# Mutating a minibinder against archaeal hydroxyacylglutathione hydrolase

Our target was a hydroxyacylglutathione hydrolase from Archaea.

Target sequence: MVEVHKVSGAAFDGNVYLVMDERPILVDAGMMPGPTLKNIKKYIDPKKIEMIVLTHCHHDHSGAAPALKEATGAKLLLNEKEIGCVGDDLTTVSYLFGQEAPEYRVDATLHEGMVLDLGEWKLEVLETPGHSLGCICLYEKTEKVLFSGDTVFPDGNIGRTDMYGGDTAELVHSIERLTKLDVKTMYPGHMEITSRDVNRQIQMSLRFAKSMI

Starting binder sequence: MYLLYYYEQREIMREYRDGEISVTGAQIEMLELQLDFHRAVVEMNKRDLEAVPDDDDPENKLRRARYKRNIEFYEKKIDEAEKKLIEKLKEQ

A model of the two together, with the target as the first chain:
């Protein structure tokens, strides 16, 4: 059974998930590398992490990526459509956190339909623009797991679309695609992990997103 | 400030789900939240722009351009949200 642990450095940080499969990975990086690394060490030698997969480039999800890449030796992956944000305070929204966007090298780019093979889990990359230009979700179909990033959250909540790169109509289309999945467990970019009636919660998110057009 | 947005959205969504406000009420509250945020960002960037030395240093030129771009972007968002808010208030 693949275990998933939330290893985020603080409650106000973006959620960071350690996925414990044959090839362990991080989903997102947060912006607090020290505390996040301390939390990772509770479960695994950080040097065993093979990839850091970013759902998007906003600073609370990507800001610690270069420090965590250095500490783990992992390859850093980001959607090709999000690459233009690297090092840009406007598109990463790093100014909201009082920090400068770090420059870093992405080791490989992600794209729609790409599959990340962790061993037991195969994570399919779904491009879900709307919160940012290159937001992604990761879907595991055998256990029906969705890493939703900042596209959808529990209880009908959605990613905001009113910042640079945001587009509400794009978000609606992205969530419509997510409603076609069968999801048992959601690991969102913020708020709580949920396994309760997740398909209904995503439908609520779709209705709310449509109301914001 | 960033995380406050999602706490406020969560409460608005709870009120809507529980029937305490209408969909139009939820839309109005979300627009007001966005406006408060955008106005704060514009004020922050105007203050930071004023603090950049008025010289020909390439780094300072770049900083000024970035702040001006950010101000212009959010001023447009404020205008759009204000118009939409007025329309929604007429629907009440």
């Amino acid at each position: 059974m693949v275990e998933v642990h939330k290893v985020s450095g603080a409650a106000f940080d973006g959620n960071v998930y350690l996925v414990m499969d044959e090839r362990p990975i991080l989903v997102d990086a947060g912006m607090m590398p020290g505390p996040t690394l301390k939390n990772i060490k509770k479960y695994i030698d950080p040097k065993k992490i093979e990839m850091i997969v970013l759902t998007h480039c906003h600073h609370d999800h990507s800001g610690a990526a270069p420090a965590l890449k250095e500490a783990t030796g992992a390859k850093l992956l980001l959607n090709e459509k999000e690459i233009g944000c690297v090092g840009d305070d406007l598109t990463t929204v790093s100014y909201l956190f009082g920090q400068e966007a770090p420059e870093y090298r992405v080791d490989a780019t992600l794209h729609e339909g790409m599959v990340l093979d962790l061993g037991e889990w195969k994570l399919e990359v779904l491009e879900t623009p709307g919160h940012s230009l290159g937001c992604i979700c990761l879907y595991e179909k055998t256990e029906k797991v969705l890493f939703s990033g900042d596209t959808v959250f529990p209880d009908g909540n959605i990613g905001r679309t009113d910042m640079y790169g945001g587009d509400t109509a794009e978000l609606v289309h992205s969530i419509e695609r997510l409603t076609k999945l069968d999801v048992k467990t959601m690991y969102p970019g913020h708020m709580e992990i949920t396994s309760r009636d997740v398909n209904r919660q995503i439908q609520m998110s779709l209705r709310f997103a449509k109301s914001m057009i | 400030m960033y995380l406050l947005y999602y706490y406020e959205q969560r409460e608005i969504m709870r009120e809507y789900r529980d029937g305490e406000i209408s969909v139009t009420g939820a839309q109005i509250e979300m627009l007001e939240l966005q406006l408060d945020f955008h106005r704060a960002v514009v004020e922050m960037n105007k203050r930071d722009l004023e603090a950049v030395p008025d010289d020909d240093d390439p780094e300072n030129k770049l900083r000024r351009a970035r702040y001006k771009r950010n101000i212009e972007f959010y001023e447009k968002k404020i205008d759009e949200a204000e118009k939409k808010l007025i329309e929604k208030l007429k629907e009440q």

Keep in mind that every structure and effect on binding here was computed, so each is a plausible guess rather than a measurement.

## Tyr2→His

Introduced into the binder's first helix, Tyr2→His left the predicted affinity about the same. The tyrosine had rested against the target's Asp60, Leu96, Phe97 and Met163, and the smaller histidine kept only Phe97. Meanwhile, binder Arg10 gained a backbone hydrogen bond to target Asn157. Apparently the full reach of the tyrosine was dispensable, but with nothing gained overall, the starting design stayed.

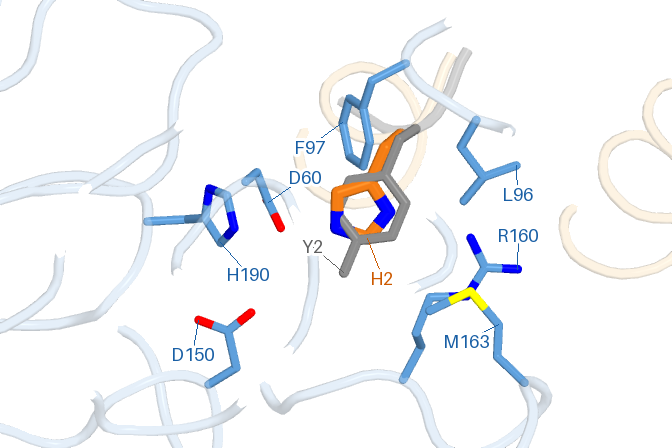
Tyr2→His near target Asp60, Leu96, Phe97 and Met163, with the old side chain in gray, the new one in orange and target residues in blue. Here and below, any dashes link polar atoms that lie close in one sampled model; the text goes by what most predictions agree on, which may be fewer bonds.

## Leu3→Val

One residue along, the predicted outcome of Leu3→Val for engagement of the target was no change. Both side chains lay against target Phe12, so a shorter hydrophobic group seemed to serve that ring equally well. The mutation was not kept.

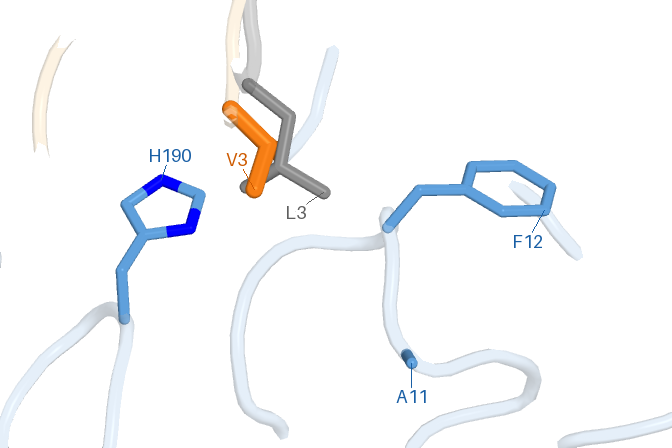
Leu3→Val with target Ala11, Phe12 and His190.

## Gln9→Trp and Arg10→Asn

As far as binding the target went, the first-helix pair Gln9→Trp and Arg10→Asn was predicted to be detrimental. Look at what was given up. Binder Gln9 had hydrogen-bonded to the backbone of target Ile158 and touched Phe208, while binder Arg10 had lain against target Met191 and formed a salt bridge with Glu192.

Both replacements hydrogen-bonded to target Asn157 instead, and the binder's Tyr6 and Arg17 lost their bonds to the target backbone. A bulky tryptophan may have unsettled the helix, but we cannot separate the two mutations. Both were dropped.

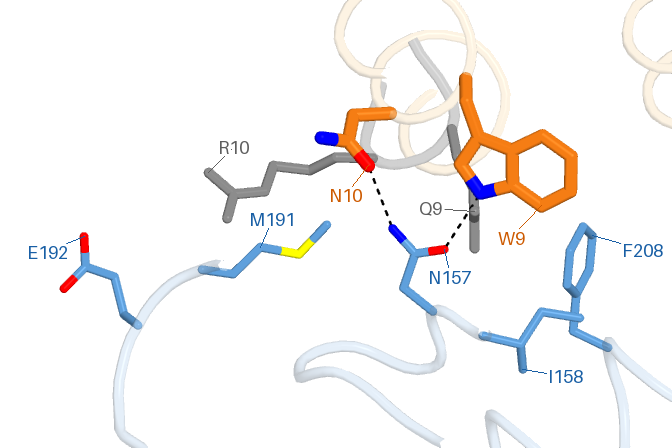
Gln9→Trp and Arg10→Asn with target Asn157, Ile158, Met191, Glu192 and Phe208.

## Asn70→Ile

Placed in the binder's third helix, Asn70→Ile improved the predicted affinity. Like the asparagine, the isoleucine sat against target Tyr95, so what changed was the chemistry of the contact. Burying a polar amide costs it its bonds to water, and a branched hydrocarbon probably suited the aromatic ring better.

Elsewhere, binder Arg10 and Arg66 gained salt bridges to target Asp155 and Glu100, respectively, and binder Lys77 met target Asp162. This mutant became the best design so far.

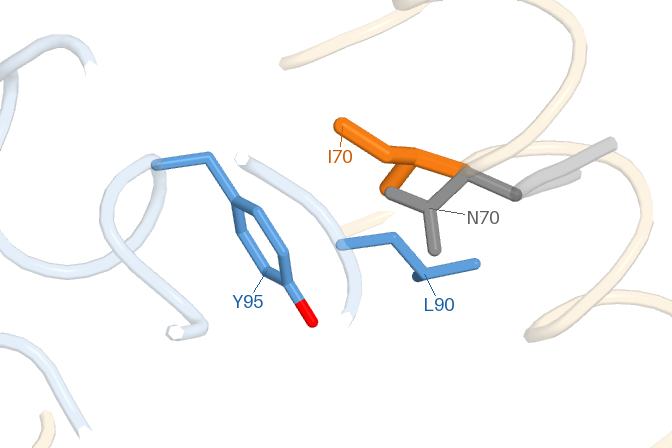
Asn70→Ile beside target Leu90 and Tyr95.

## Tyr5→Thr and Val23→Ala

With Ile70 now in the binder, the computed outcome of Tyr5→Thr and Val23→Ala was no real change. In the first helix, the tyrosine had leaned on target Arg160, whereas the threonine hydrogen-bonded to it. In the second, the valine had only grazed target Ser211, and the alanine made no lasting contact.

Nearby contacts shifted too, with binder Leu3 moving from target Phe12 to His190. It looked like an even trade, and the pair was set aside.

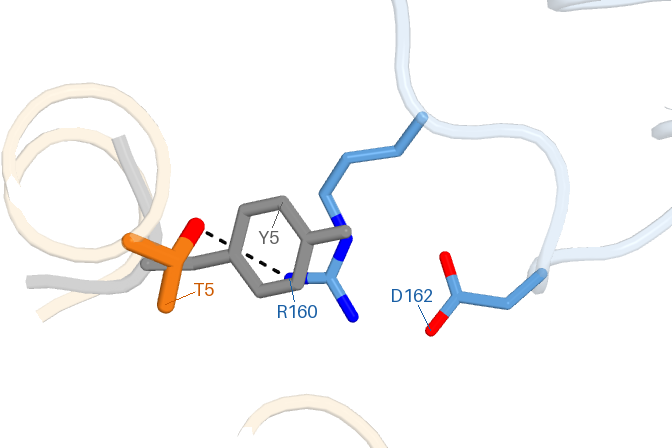
Tyr5→Thr with target Arg160 and Asp162.

## Tyr5→Lys and Tyr74→Phe

For binding, Tyr5→Lys together with Tyr74→Phe was modelled as detrimental. The lysine hardly reached target Arg160, where a positive charge would be an unwelcome neighbour. On the third helix, the phenylalanine still lay against target Tyr95 but lacked the hydroxyl that had hydrogen-bonded to it. Binder Arg10 also lost its salt bridge to target Asp155. Either mutation could have been responsible, and neither went forward.

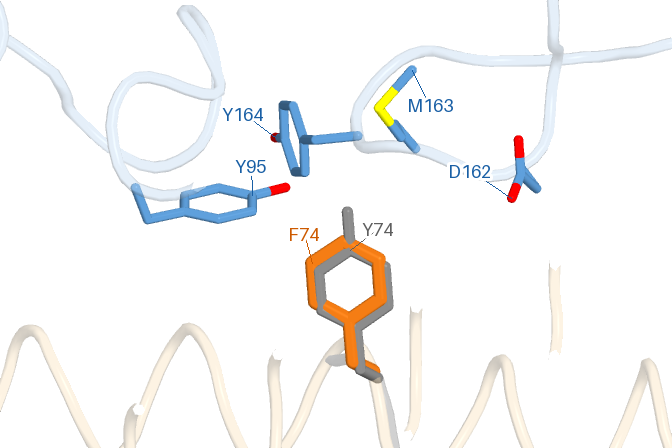
Tyr74→Phe with target Tyr95, Asp162, Met163 and Tyr164.

## Met30→Asn and Phe73→Thr

Introduced together, Met30→Asn and Phe73→Thr compromised the expected affinity. The methionine, on the binder's second helix, had spanned target Phe208 and Met212, and the asparagine reached only Met212. The phenylalanine, on the third, had covered target Leu90, Met163 and Tyr164, and the threonine kept only Leu90.

Each mutation put a small polar group on a largely hydrophobic surface. New contacts from the binder's Tyr74 and Lys77 apparently could not compensate, and the mutant was discarded.

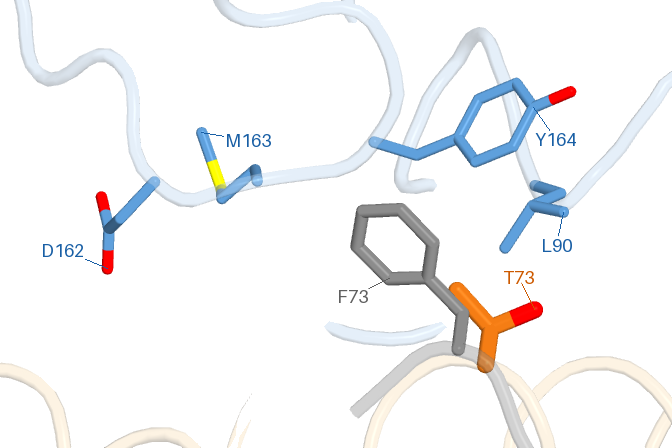
Phe73→Thr with target Leu90, Met163 and Tyr164.

## Tyr2→His and Tyr6→Met

Back on the first helix, the predicted outcome of Tyr2→His with Tyr6→Met was essentially unchanged engagement. The histidine only skimmed the target where the tyrosine had sat against Leu96, Phe97 and Met163. The flexible methionine, though, kept position 6's contact with target Met191, added Phe153 and His190, and made a backbone hydrogen bond to Asn157. Gains may have balanced losses, or neither may have mattered much. Both tyrosines stayed.

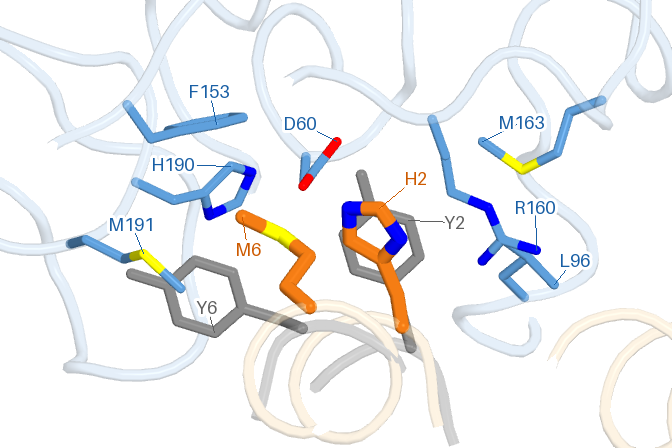
Tyr2→His and Tyr6→Met with target Leu96, Phe153, Met163, His190 and Met191.

## Tyr5→Thr and Arg10→His

As far as predicted binding went, Tyr5→Thr with Arg10→His was beneficial. The threonine again replaced packing against target Arg160 with a hydrogen bond. At position 10, the arginine had formed salt bridges with target Asp155 and Glu192 and touched Met191. The histidine instead settled against the target's Asp155 and Asn157, hydrogen-bonding to both the side chain and backbone of Asp155.

The binder's Tyr6 backbone and Gln9 also gained bonds to target Asn157, suggesting a snugger fit along this loop. It is tempting to credit the histidine, since the threonine had appeared in a neutral mutant, but neither was tried alone. Both joined Ile70 in the best design so far.

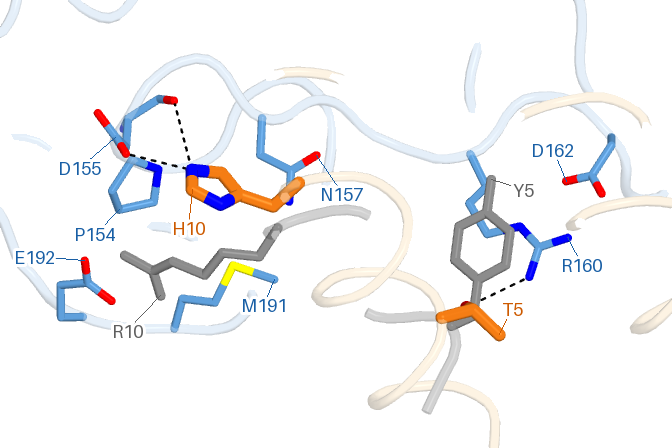
Arg10→His and Tyr5→Thr with target Asp155, Asn157, Arg160, Met191 and Glu192.

## Ile70→Leu

Introduced into that binder, Ile70→Leu severely compromised the predicted affinity. Now, these residues are isomers, and both touched target Leu90 and Tyr95, so the local contacts did not explain so large a loss. Over on the first helix, binder Tyr6 lost its hydrogen bond to the backbone of target Arg160 and its contacts with Gly159 and Met191, though other contacts appeared. Perhaps the different branching altered how the whole binder sat. Isoleucine was retained.

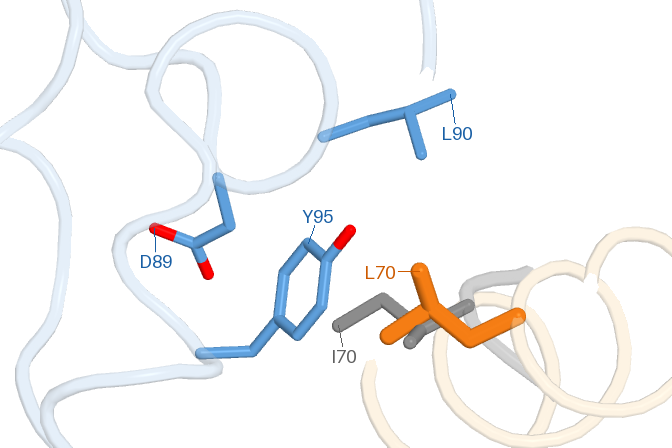
Ile70→Leu with target Asp89, Leu90 and Tyr95.

## Gln9→Val and Asn45→Phe

The modelled outcome of Gln9→Val and Asn45→Phe for engagement of the target was a loss. The valine touched target Arg160 and Phe208 but could not reproduce the glutamine's hydrogen bonds to Asn157 and the Ile158 backbone. Binder Thr5 also lost its bond to target Arg160. On the second helix, the phenylalanine rested on target Tyr95, which the asparagine had only brushed.

Notice that replacing Gln9 had again accompanied a loss. That hinted that its amide mattered, although a second mutation was present each time. The pair was not kept.

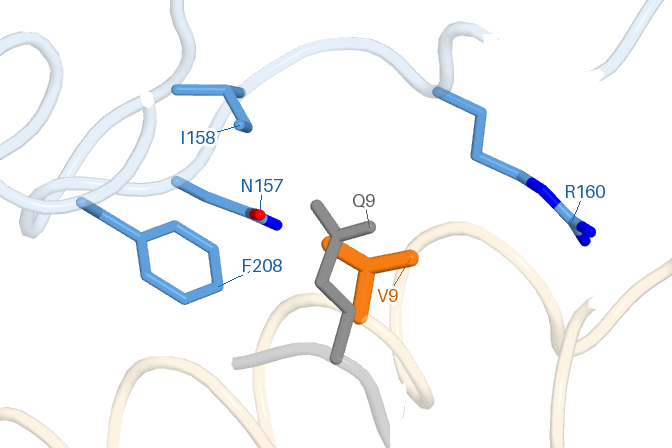
Gln9→Val with target Asn157, Ile158, Arg160 and Phe208.

## Leu62→Arg

In terms of computed binding, Leu62→Arg on the third helix was neutral. The leucine had made no stable contact, and the arginine formed a salt bridge with target Glu100. However, binder Arg66 lost its own bridge to that glutamate and met target Asp89 and the Gln99 backbone. One arginine seemed simply to have taken over from another, and the leucine stayed.

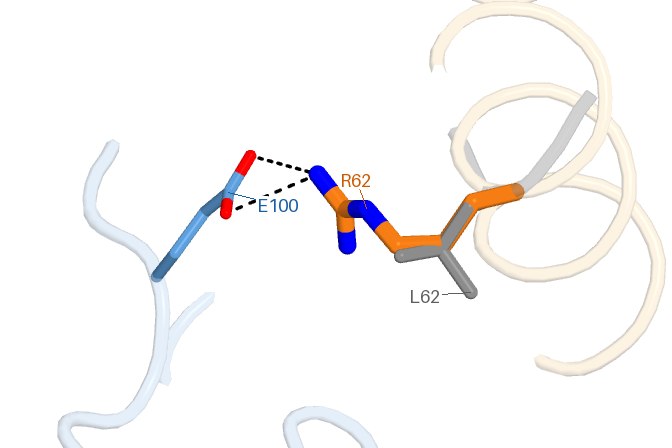
Leu62→Arg with target Glu100.

## His10→Met and Tyr16→Phe

Built into the first helix, His10→Met and Tyr16→Phe conserved the predicted affinity. The methionine lost the histidine's hydrogen bonds but still lay against target Asp155 and Asn157. The phenylalanine touched target Ser211 as the tyrosine had, suggesting little need for the hydroxyl. Binder Arg17 lost its salt bridge to target Asp155, while binder Met30 regained target Phe208. Neither mutation was adopted.

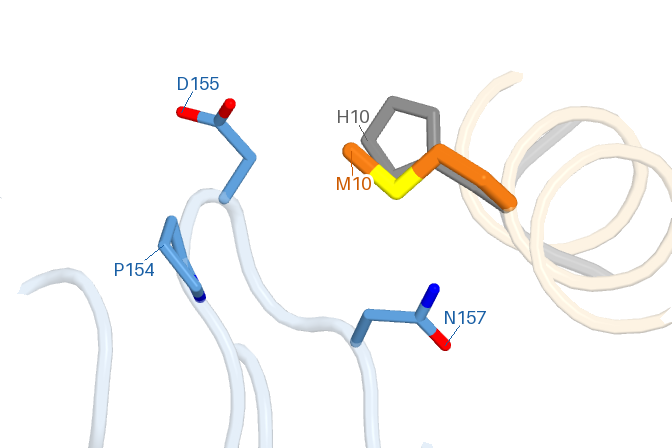
His10→Met with target Pro154, Asp155 and Asn157.

## His10→Met alone

For His10→Met by itself, the predicted outcome was also no change. Once more the methionine lay against target Asp155 and Asn157, and the aspartate lost both its hydrogen bonds from position 10 and its salt bridge with binder Arg17. We can infer that fitting against this loop may have counted for more than those polar bonds. The best design so far kept its histidine.

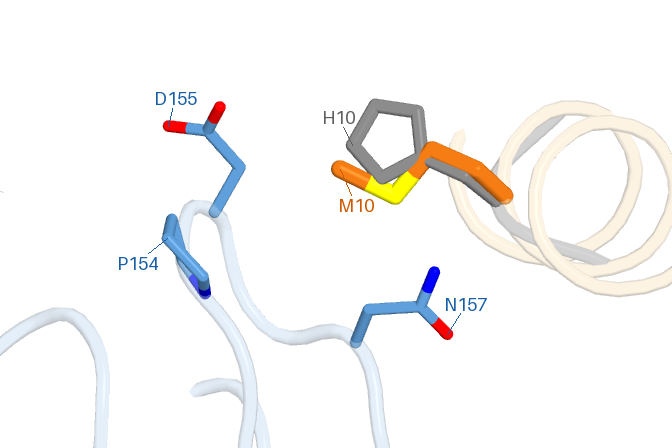
The single mutation His10→Met beside target Pro154, Asp155 and Asn157.

## His38→Arg

As for binding the target, His38→Arg on the second helix was predicted to be detrimental. You might expect arginine to suit the neighbouring target residue, Asp162. But the histidine had hydrogen-bonded to both its side chain and its backbone, and the arginine kept only the backbone bond and the packing, with no salt bridge.

The binder's Thr5 and His10 also lost their hydrogen bonds to target Arg160 and Asp155, respectively. The longer side chain probably had a poorer geometry for this site, and it was dropped.

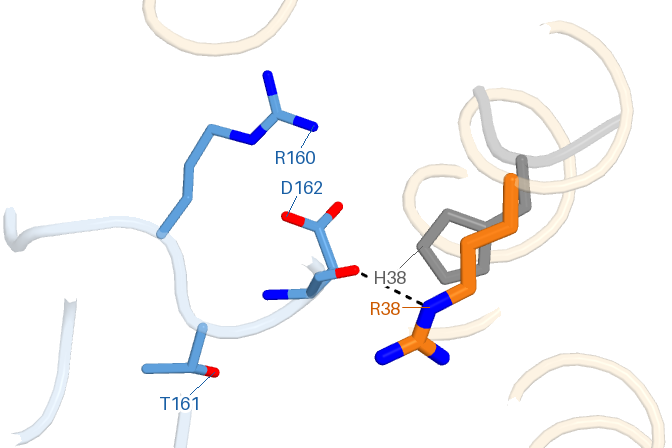
His38→Arg with target Arg160, Thr161 and Asp162.

## Asn45→Met

Introduced into the second helix, Asn45→Met gave a modelled affinity that was conserved. The methionine turned a glancing contact with target Tyr95 into a fuller one. That ring already had the binder's Val41, Met44, Ile70 and Tyr74 around it, so further cover may have had little to add. The asparagine stayed.

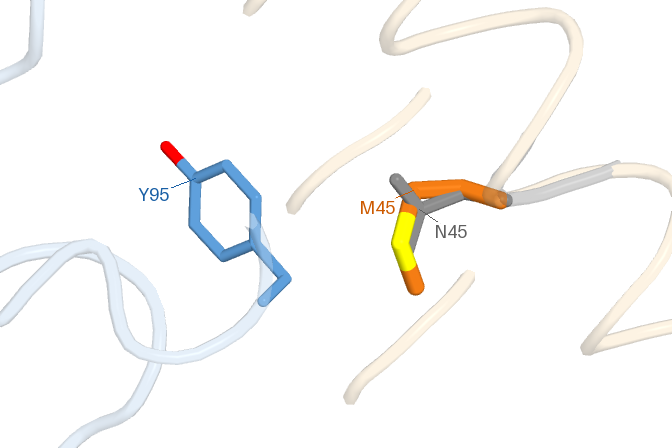
Asn45→Met with target Tyr95.

## Tyr5→Thr, Arg10→His and Asn70→Ile together

The best design overall carried Tyr5→Thr, Arg10→His and Asn70→Ile. It was predicted to bind better than the starting design, and its interface was modelled with confidence.

Final binder sequence: MYLLTYYEQHEIMREYRDGEISVTGAQIEMLELQLDFHRAVVEMNKRDLEAVPDDDDPENKLRRARYKRIIEFYEKKIDEAEKKLIEKLKEQ

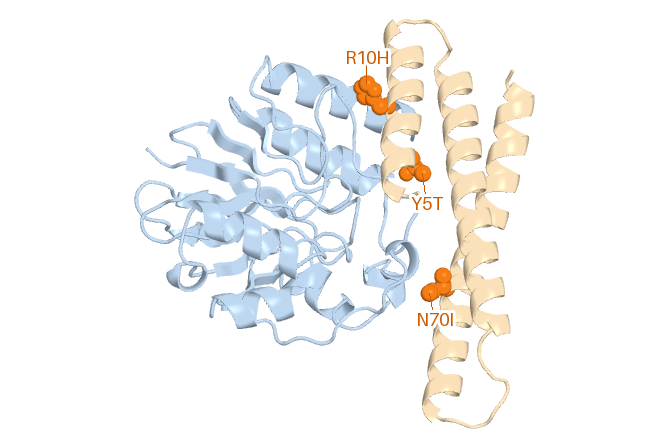
The whole final complex, with the target in pale blue, the binder in pale orange and the side chains that differ from the start as orange spheres.

So what did this target want from a binder? Around its Leu90, Tyr95, Met163 and Tyr164, the predictions favored hydrophobic side chains of a particular shape. The clearest case was binder position 70, where isoleucine beat asparagine and far outdid leucine. Paired mutations gave weaker support for keeping the binder's Phe73 and Tyr74 there, and its Met30 against target Met212. Binder Phe37 lay against target Leu96, Arg160 and Met163 but was never varied.

Along the target loop from Asp155 to Asp162, the predictions favored compact, well-placed side chains. In the binder, that meant hydrogen bonding from His38 and probably Gln9, along with Thr5 combined with histidine or methionine at position 10. Binder positions 2, 3, 6, 16 and 23 tolerated the substitutions tried, and extra contacts from positions 45 and 62 brought no benefit by themselves.

Finally, the predictions argued against leucine at binder position 70 and arginine at 38. Less directly, they argued against lysine beside target Arg160, hydrophobic replacements for binder Gln9, and small polar residues in place of large hydrophobic ones at the interface.